An arginine on a strand of our target meets an aromatic ring, a hydroxyl and an acid from the starting binder, all at once. The target is a metal-dependent transcriptional regulator from Alicyclobacillus, possibly just one domain of it, and the partner is a 66-residue minibinder.

Target sequence: MPFSPTQEDYLEAIWDLTMRHGYVRVKDVATTLEINSSAVSKMIEKLHKDGIVERRRYMGFRMTPDGYQRGQKLHERRTVIKAFLERMELDSSDTVHQTVEGVEHYVSDEVLNNMRHFLDFIQLHPQWWEQYRNWRKFDNVQNEDVQNDESFNP

Starting binder: MKLTKEEKIKRLEKELETVFEMQEFFSEEREEKLSGEEREIFMETFKQLYFISVSYEILIQKVKKS

The predicted pose of the binder on its target:
């Protein structure tokens, strides 16, 4: 069953906390997502019913095998999307972060696989990649001139 | 020696129980008494036990489906 974008954000935060600590607490999720603890508690209860997390006697919540595997898949997807966007050589890491956040829930398996394949290709063909980078640098200068001319009516 | 499917599952479940028992040593009360490097080692050990436990659970699932 697919998760909503909101549920995927929770699953990603829970997965990151699990990788870091081996447990998850409501307060840590709330801090990570910058939302109140009552909203987090409600979502965690839903994820518990769905078999994604389970309550421990001590040390908060435990990500189940199903949750772990689903979280790992989401993390892998995010990593590919981020790596692809980083090859765009954008002016700030904030732009990369915001773009990943905005698109990650909507990237199909097909698109993701093509992104991964492209990344593999440029890793194996550094001379091709350098030629492309030089062409893009030239084209980006021309596009910036067009974007800065607000009198232009497309 | 060749174990049946059911014997493999029972053996793995016993080992998983041992991992959970090792995790029971770790509690918030003990964590609070530690600081610095000792706390880091304590928490790293707990984290490693989690990954061992989830790996055993996944393996048990695969054996049950085989």
């Amino acid at each position: 069953m697919p998760f909503s974008p909101t549920q995927e954000d929770y699953l990603e935060a829970i997965w990151d906390l699990t990788m870091r600590h081996g447990y998850v607490r409501v307060k840590d999720v709330a801090t990570t997502l910058e939302i109140n603890s009552s909203a987090v508690s409600k979502m965690i209860e839903k994820l518990h019913k769905d078999g994604i997390v389970e309550r421990r006697r001590y040390m908060g919540f435990r990500m189940t095998p199903d949750g772990y595997q689903r979280g790992q898949k989401l993390h892998e997807r995010r990593t590919v999307i981020k790596a692809f966007l980083e090859r765009m050589e954008l002016d700030s890491s904030d732009t990369v972060h915001q773009t990943v956040e905005g698109v990650e829930h909507y990237v199909s398996d097909e698109v993701l696989n093509n992104m991964r394949h492209f990344l593999d290709f440029i890793q194996l063909h550094p001379q091709w990649w350098e030629q492309y980078r030089n062409w893009r640098k030239f084209d980006n200068v021309q596009n910036e001139d067009v974007q800065n001319d607000e009198s232009f009516n497309p | 020696m060749k174990l049946t499917k059911e014997e493999k599952i029972k053996r793995l479940e016993k080992e998983l129980e041992t991992v959970f028992e090792m995790q029971e040593f770790f509690s918030e009360e003990r964590e609070e008494k530690l600081s610095g490097e000792e706390r880091e080692i304590f928490m790293e050990t707990f984290k490693q036990l989690y990954f061992i436990s989830v790996s055993y659970e996944i393996l048990i699932q695969k054996v049950k489906k085989s």

That arginine is target R62, and its neighbours on the binder are F20, Y50, S53 and E57. The binder's third helix also lies against target residues T18 to Y23 and P65 to Q69, while its second helix reaches the loop residue R25. Every structure here is a model, and every effect on binding is predicted from it, with nothing measured. Substitutions are made in the binder, each time in the best design so far, which we call the reference.

We begin with E28Y/F46E/K47N/F51W, which is expected to be a much weaker binder than the start. In the reference, E28 pairs with target R25, F46 rests on target Y23, R56 and M59, K47 lies along target R20 to G22, and F51 covers target M19 and Y68. The variant cannot be placed reliably, so we cannot apportion the damage.

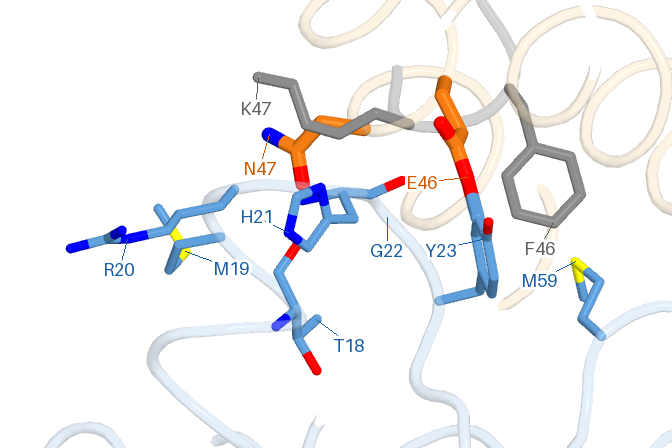
F46E and K47N beside target T18 to Y23 and M59, with old side chains gray, new ones orange and target residues blue. Each close-up shows one of several predicted models, with close polar atoms joined by dashes; the text counts only contacts that most of the models share.

E31I/M43G/Y50F/E57Q scores far below the reference. Salt bridges to target R25 and R62 go with E31 and E57, and glycine gives up M43's contact with target Y23 and M59. F50 keeps a ring against target T18 and R62 but lacks the hydrogen bond to the target's M63 backbone. Any of these losses could matter.

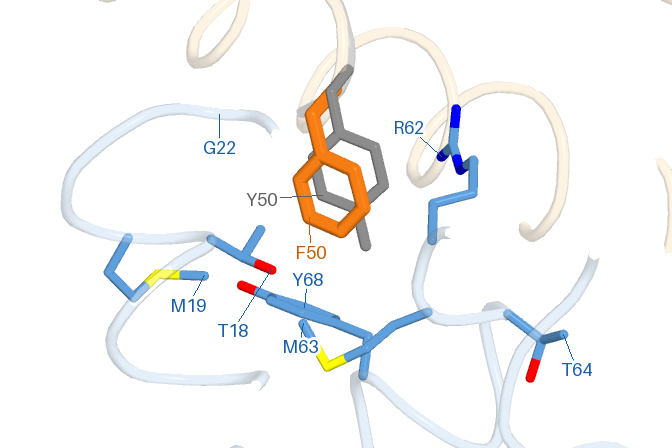
Y50F with target T18, R62, M63 and Y68.

With F26W/E31M/F51Y/S53Y, the model finds binding much less likely. Loop residue F26 only grazed the target, but E31 paired with target R25, F51 covered target M19 and Y68, and S53 hydrogen-bonded to target R62. No dependable arrangement emerges to show where the bulkier residues go.

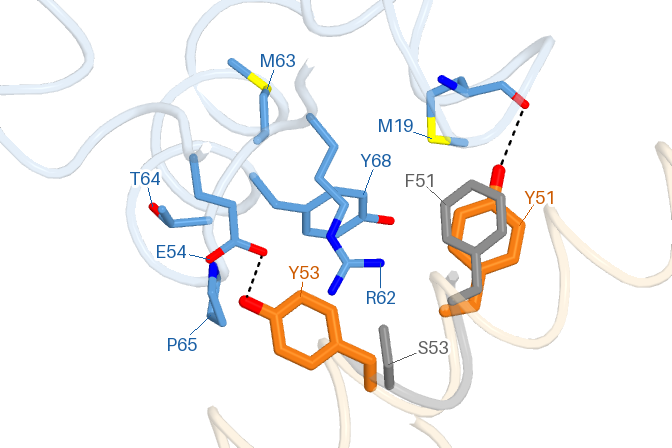
S53Y and F51Y near target M19, R62 and Y68.

F20M/S53Y/E57D/Q61R is predicted to impair binding. Y53 hydrogen-bonds to target E54, and R61 reaches target D66 and Q69. However, M20 leaves target R62, and the shorter D57 no longer forms a salt bridge with it. The gains apparently fail to cover the losses around that arginine.

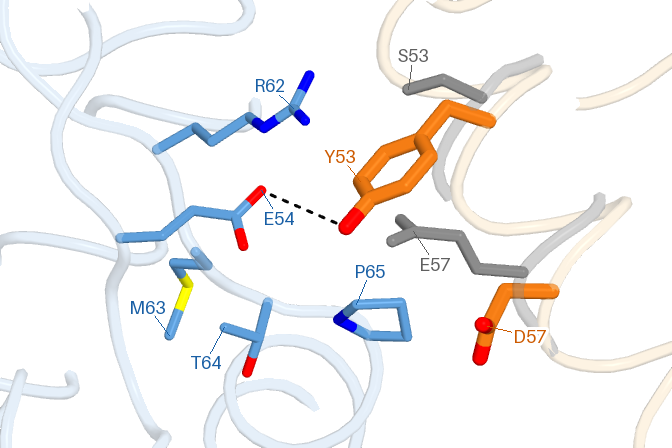
S53Y and E57D with target E54, R62 and P65.

Q23E, in the first helix, is superior by the score and becomes the reference. The glutamine hardly reached target R56, whereas glutamate, almost the same shape but charged, forms a salt bridge with it. Binder E28 also gains a backbone hydrogen bond with target Y58. The new charge pair is the likeliest explanation.

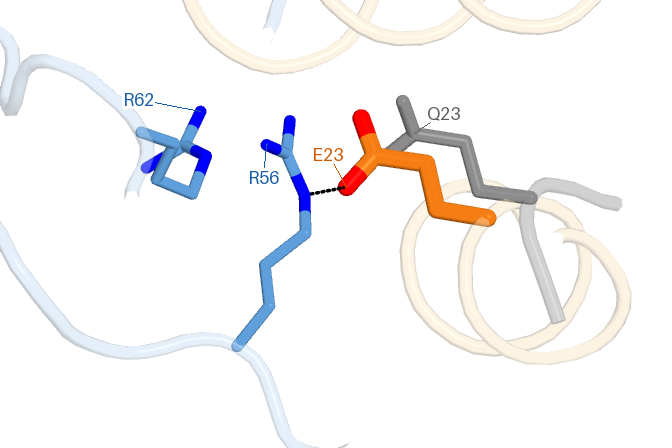
Q23E with target R56 and R62.

Next door, E24L scores about level with the reference and is not kept. A salt bridge to target R57 gives way to a nonpolar contact with target Y58, seemingly an even trade.

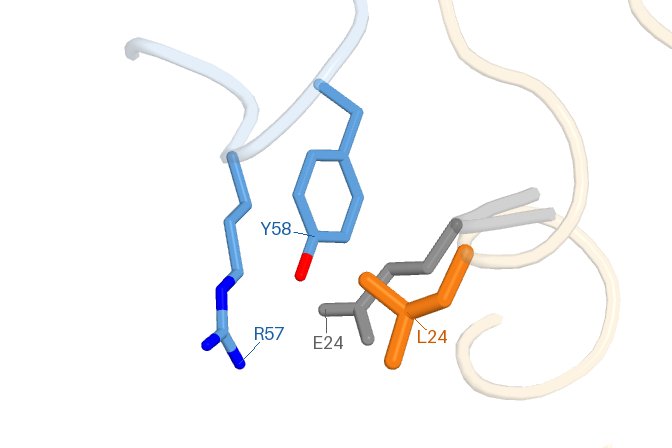
E24L with target R57 and Y58.

F46E, now on its own, is expected to be a weaker binder. The third-helix ring lay against target Y23, R56 and M59. Glutamate touches target H21 instead, the binder shifts, and S27 and E28 lose their contacts with target Y58. Even with an arginine nearby, this spot appears to want a broad nonpolar surface.

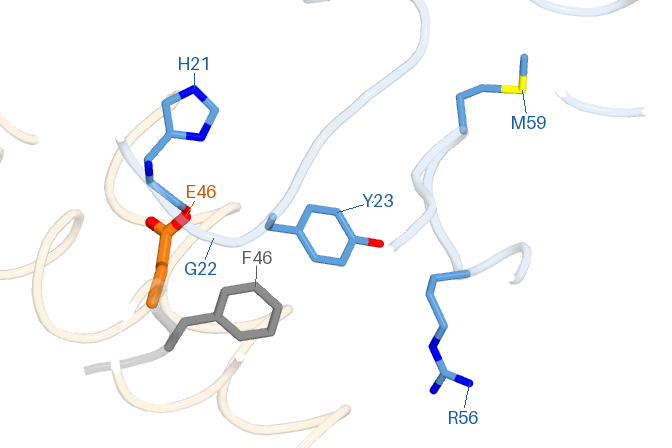
F46E with target H21, Y23, R56 and M59.

The design E24F/M43V/S53W/I58W is far inferior by the score. F24 trades target R57 for Y58, and V43 leaves target Y23 and M59 for H21. W53 spreads over target E54 and R62 to P65 but drops the hydrogen bond to R62, while W58 lacks isoleucine's contact with target Y68. Binder S27 and E28 again lose target Y58, so the added bulk may unseat the binder.

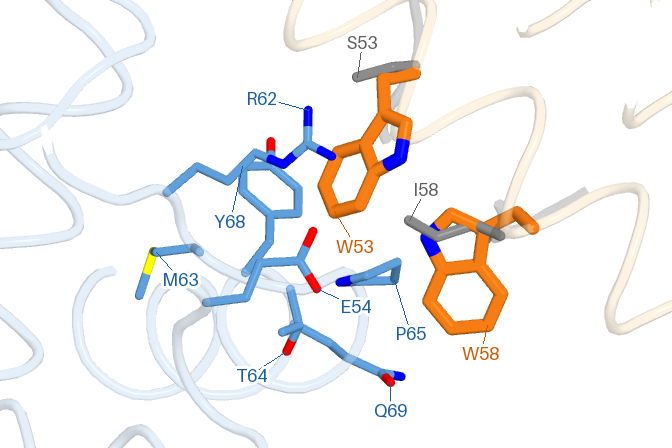
S53W and I58W with target E54, R62 to P65, Y68 and Q69.

For F25G/M43Q, the prediction is improved binding, and both substitutions are carried forward. Position 25 has no lasting target contact either way, and Q43 gives up methionine's contact with target Y23 and M59, merely brushing H21. Elsewhere, binder E28 gains a hydrogen bond to the target's G60 backbone, E31 switches from target R25 to Y23, and Y50 reaches target Y68. The benefit may be indirect, and we cannot assign it to either substitution.

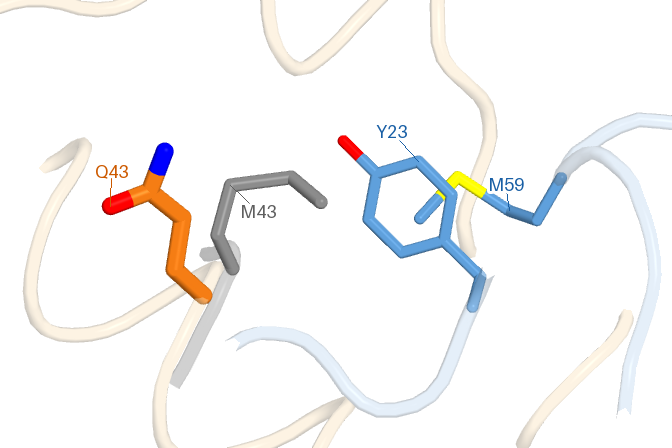
M43Q with target Y23 and M59.

E28R/F46L/V54A/Q61R scores far below this new reference, and the model cannot settle on a placement. R28 puts a positive charge where glutamate paired with target R25. L46 removes the ring from target Y23 and M59, A54 shrinks the contact available to target P65 and Y68, and R61 replaces a marginal glutamine. Repulsion and lost packing are both plausible causes.

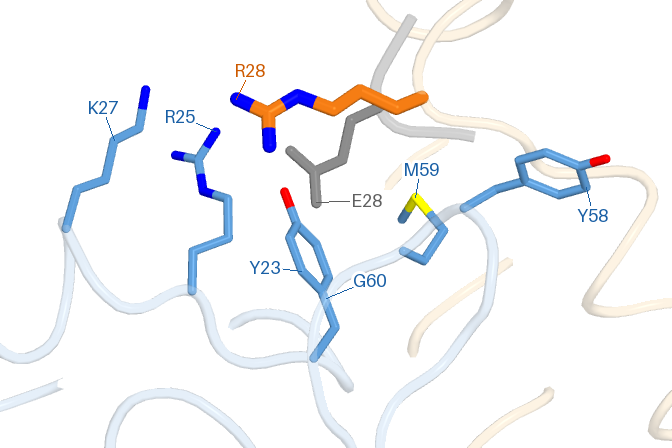
E28R, laid onto the earlier design's pose, near target R25 and Y58 to G60.

K47Y is less likely to bind, by the model. Lysine lay along target R20 and H21, whereas the ring touches M19 and H21, and binder Y50 loses its packing against target M63. A slim, flexible chain may fit this helix end more easily.

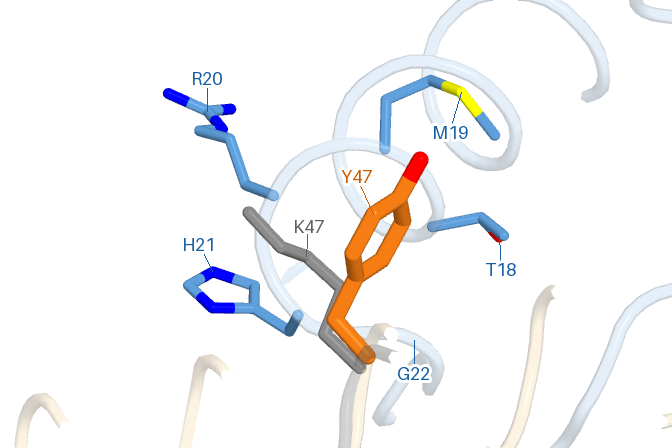
K47Y with target T18 to G22.

E23K/F26Q/E31D/Y50Q is predicted to impair binding severely. It reverses the charge facing target R56, replaces a peripheral ring at 26, shortens the acid bonded to target Y23, and removes the tyrosine nestled among target T18, G22 and R62. With no trustworthy placement, these effects cannot be separated.

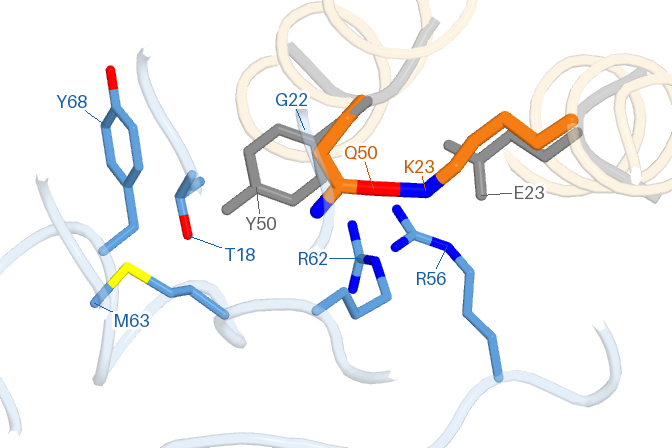
Y50Q and E23K, laid onto the earlier design's pose, near target T18, R56 and R62.

E31M/Y50E is expected to be a much weaker binder. M31 touches target Y23 without the former hydrogen bond. E50 forms salt bridges with target R56 and R62, but abandons T18, Y68 and the M63 backbone, while binder E23 and E28 lose their own salt bridges. New charge pairs seem a poor replacement for a well-seated tyrosine, though that substitution is not isolated.

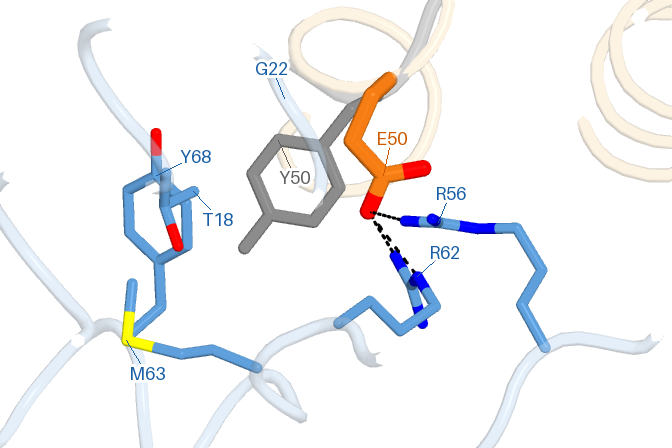
Y50E with target T18, R56, R62 and M63.

Q61L leaves predicted binding essentially unchanged, so glutamine stays. Late in the third helix, leucine rests on target P65, which glutamine only skimmed. Extra contact at this edge seems to count for little.

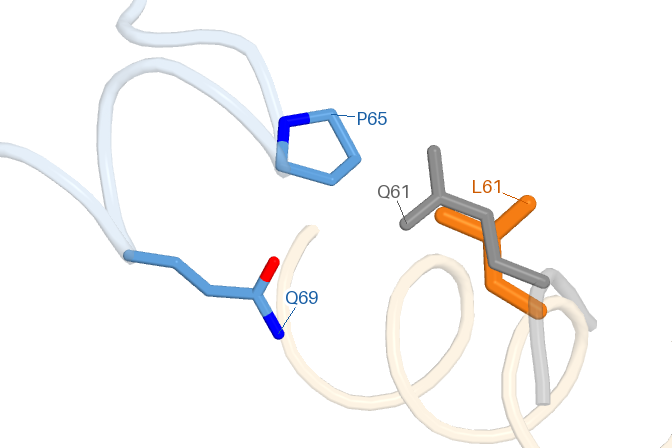
Q61L with target P65 and Q69.

E31L/S35E/F42Y/V54I scores above the reference and replaces it. L31 lies against target Y23 instead of hydrogen-bonding to it, and the larger I54 adds target T64 to valine's P65 and Y68. Neither E35 nor Y42 holds a steady target contact. Meanwhile binder E32 pairs with target R25, and Q43 hydrogen-bonds to target Y23. Closer nonpolar fit and these new polar contacts may both contribute.

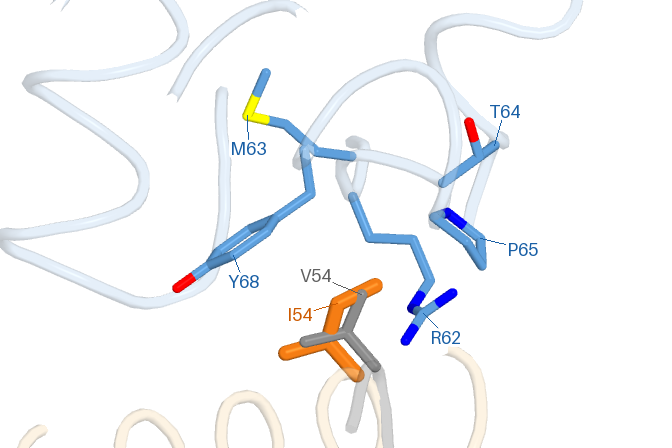
V54I with target T64, P65 and Y68.

F20Y/S53D is inferior by the score. D53 turns serine's hydrogen bond with target R62 into a salt bridge, but Y20 scarcely meets the arginine that phenylalanine lay against. The lost ring contact may be costly, or a second acid near binder E57 may be unwelcome.

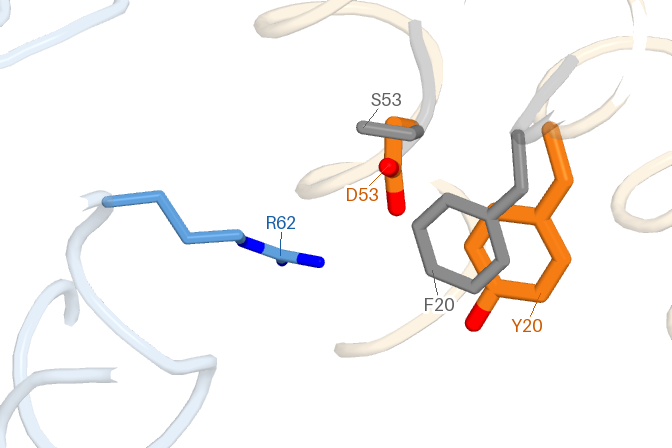
S53D and F20Y with target R62.

By the model, L31Y/I54K is far less likely to bind. Y31 leaves target Y23 for M59. K54 hydrogen-bonds to the target's M63 backbone, but gives up T64 and P65 and brings a positive charge close to R62. Binder S27 and E28 also lose target Y58. Repulsion at a formerly nonpolar contact is a reasonable suspect.

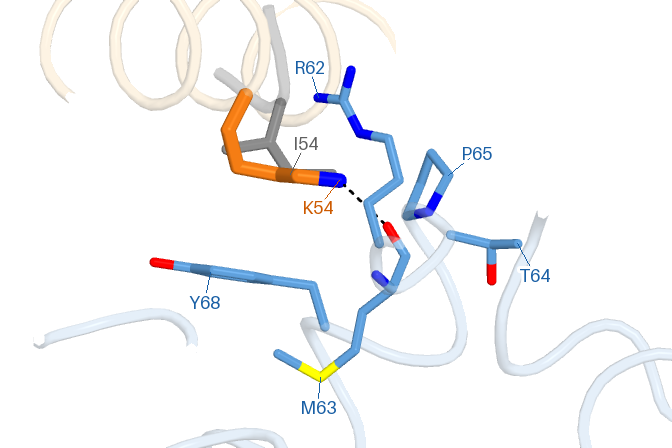
I54K with target R62 to P65 and Y68.

E28D/E57A scores below the reference. D28 still pairs with target R25, but the shorter chain misses M59 and the G60 backbone. A57 keeps target P65 and loses the salt bridge to R62. Reach at one position and charge at the other may both matter.

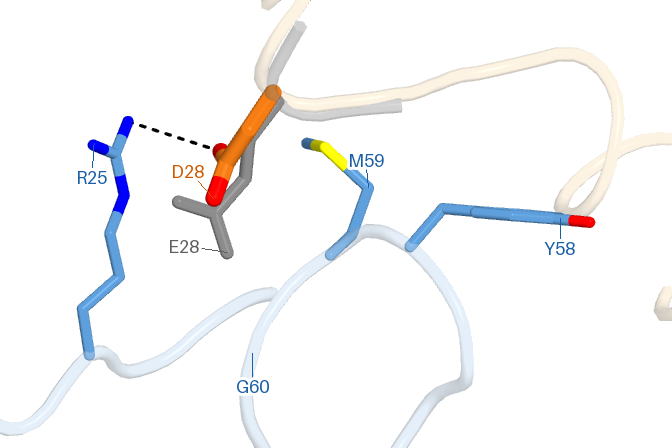
E28D with target R25 and Y58 to G60.

E57L is predicted to impair binding. Leucine still touches target P65 and removes a like-charge encounter with target E54, but cannot pair with R62. Binder F20 also leaves that arginine, although E23 now reaches it. The glutamate's salt bridge appears to be worth the nearby repulsion.

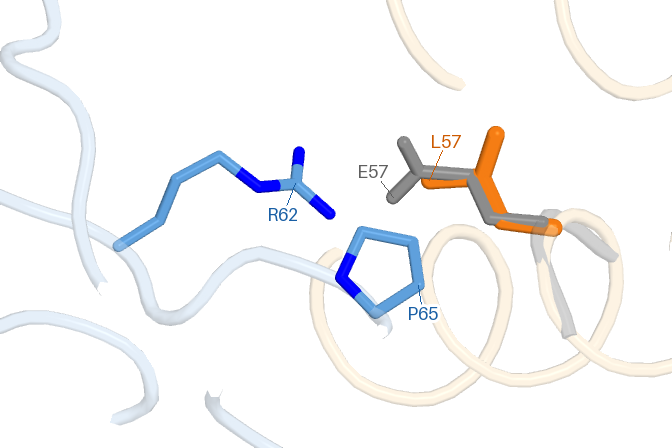
E57L with target R62 and P65.

The best design overall therefore carries Q23E/F25G/E31L/S35E/F42Y/M43Q/V54I. It scores far above the start, and its interface is modelled with confidence.

Final binder: MKLTKEEKIKRLEKELETVFEMEEGFSEERLEKLEGEEREIYQETFKQLYFISISYEILIQKVKKS

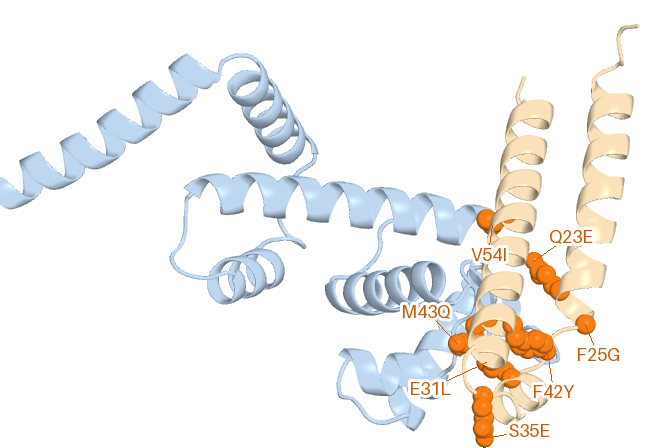
The whole final complex, with the target pale blue, the binder pale orange and side chains that differ from the start as orange spheres.

So what does this target want? The predictions favor glutamates facing its arginines: binder E23 at R56, E57 at R62, and E28 and E32 at R25, with E28 long enough to reach the target's G60 backbone. They also favor aromatic rings on the third helix, with binder F46 over target Y23 and M59, Y50 beside target R62 and bonded to the M63 backbone, and F51 over target M19 and Y68. Single substitutions support E23, F46, E57 and the slender K47, while the case for the rest comes from combined substitutions and modelled contacts.

Around that core, the preferred design keeps F20 and a small S53 at target R62, places L31 and Q43 at target Y23, and sets I54 and I58 against target P65 and Y68. Binder positions 24 and 61 tolerate leucine with no predicted gain. The predictions argue against positive charges facing the arginines, acids in place of the central rings, and large aromatics at binder positions 47 and 53. An added salt bridge looks most useful when the surrounding packing survives it.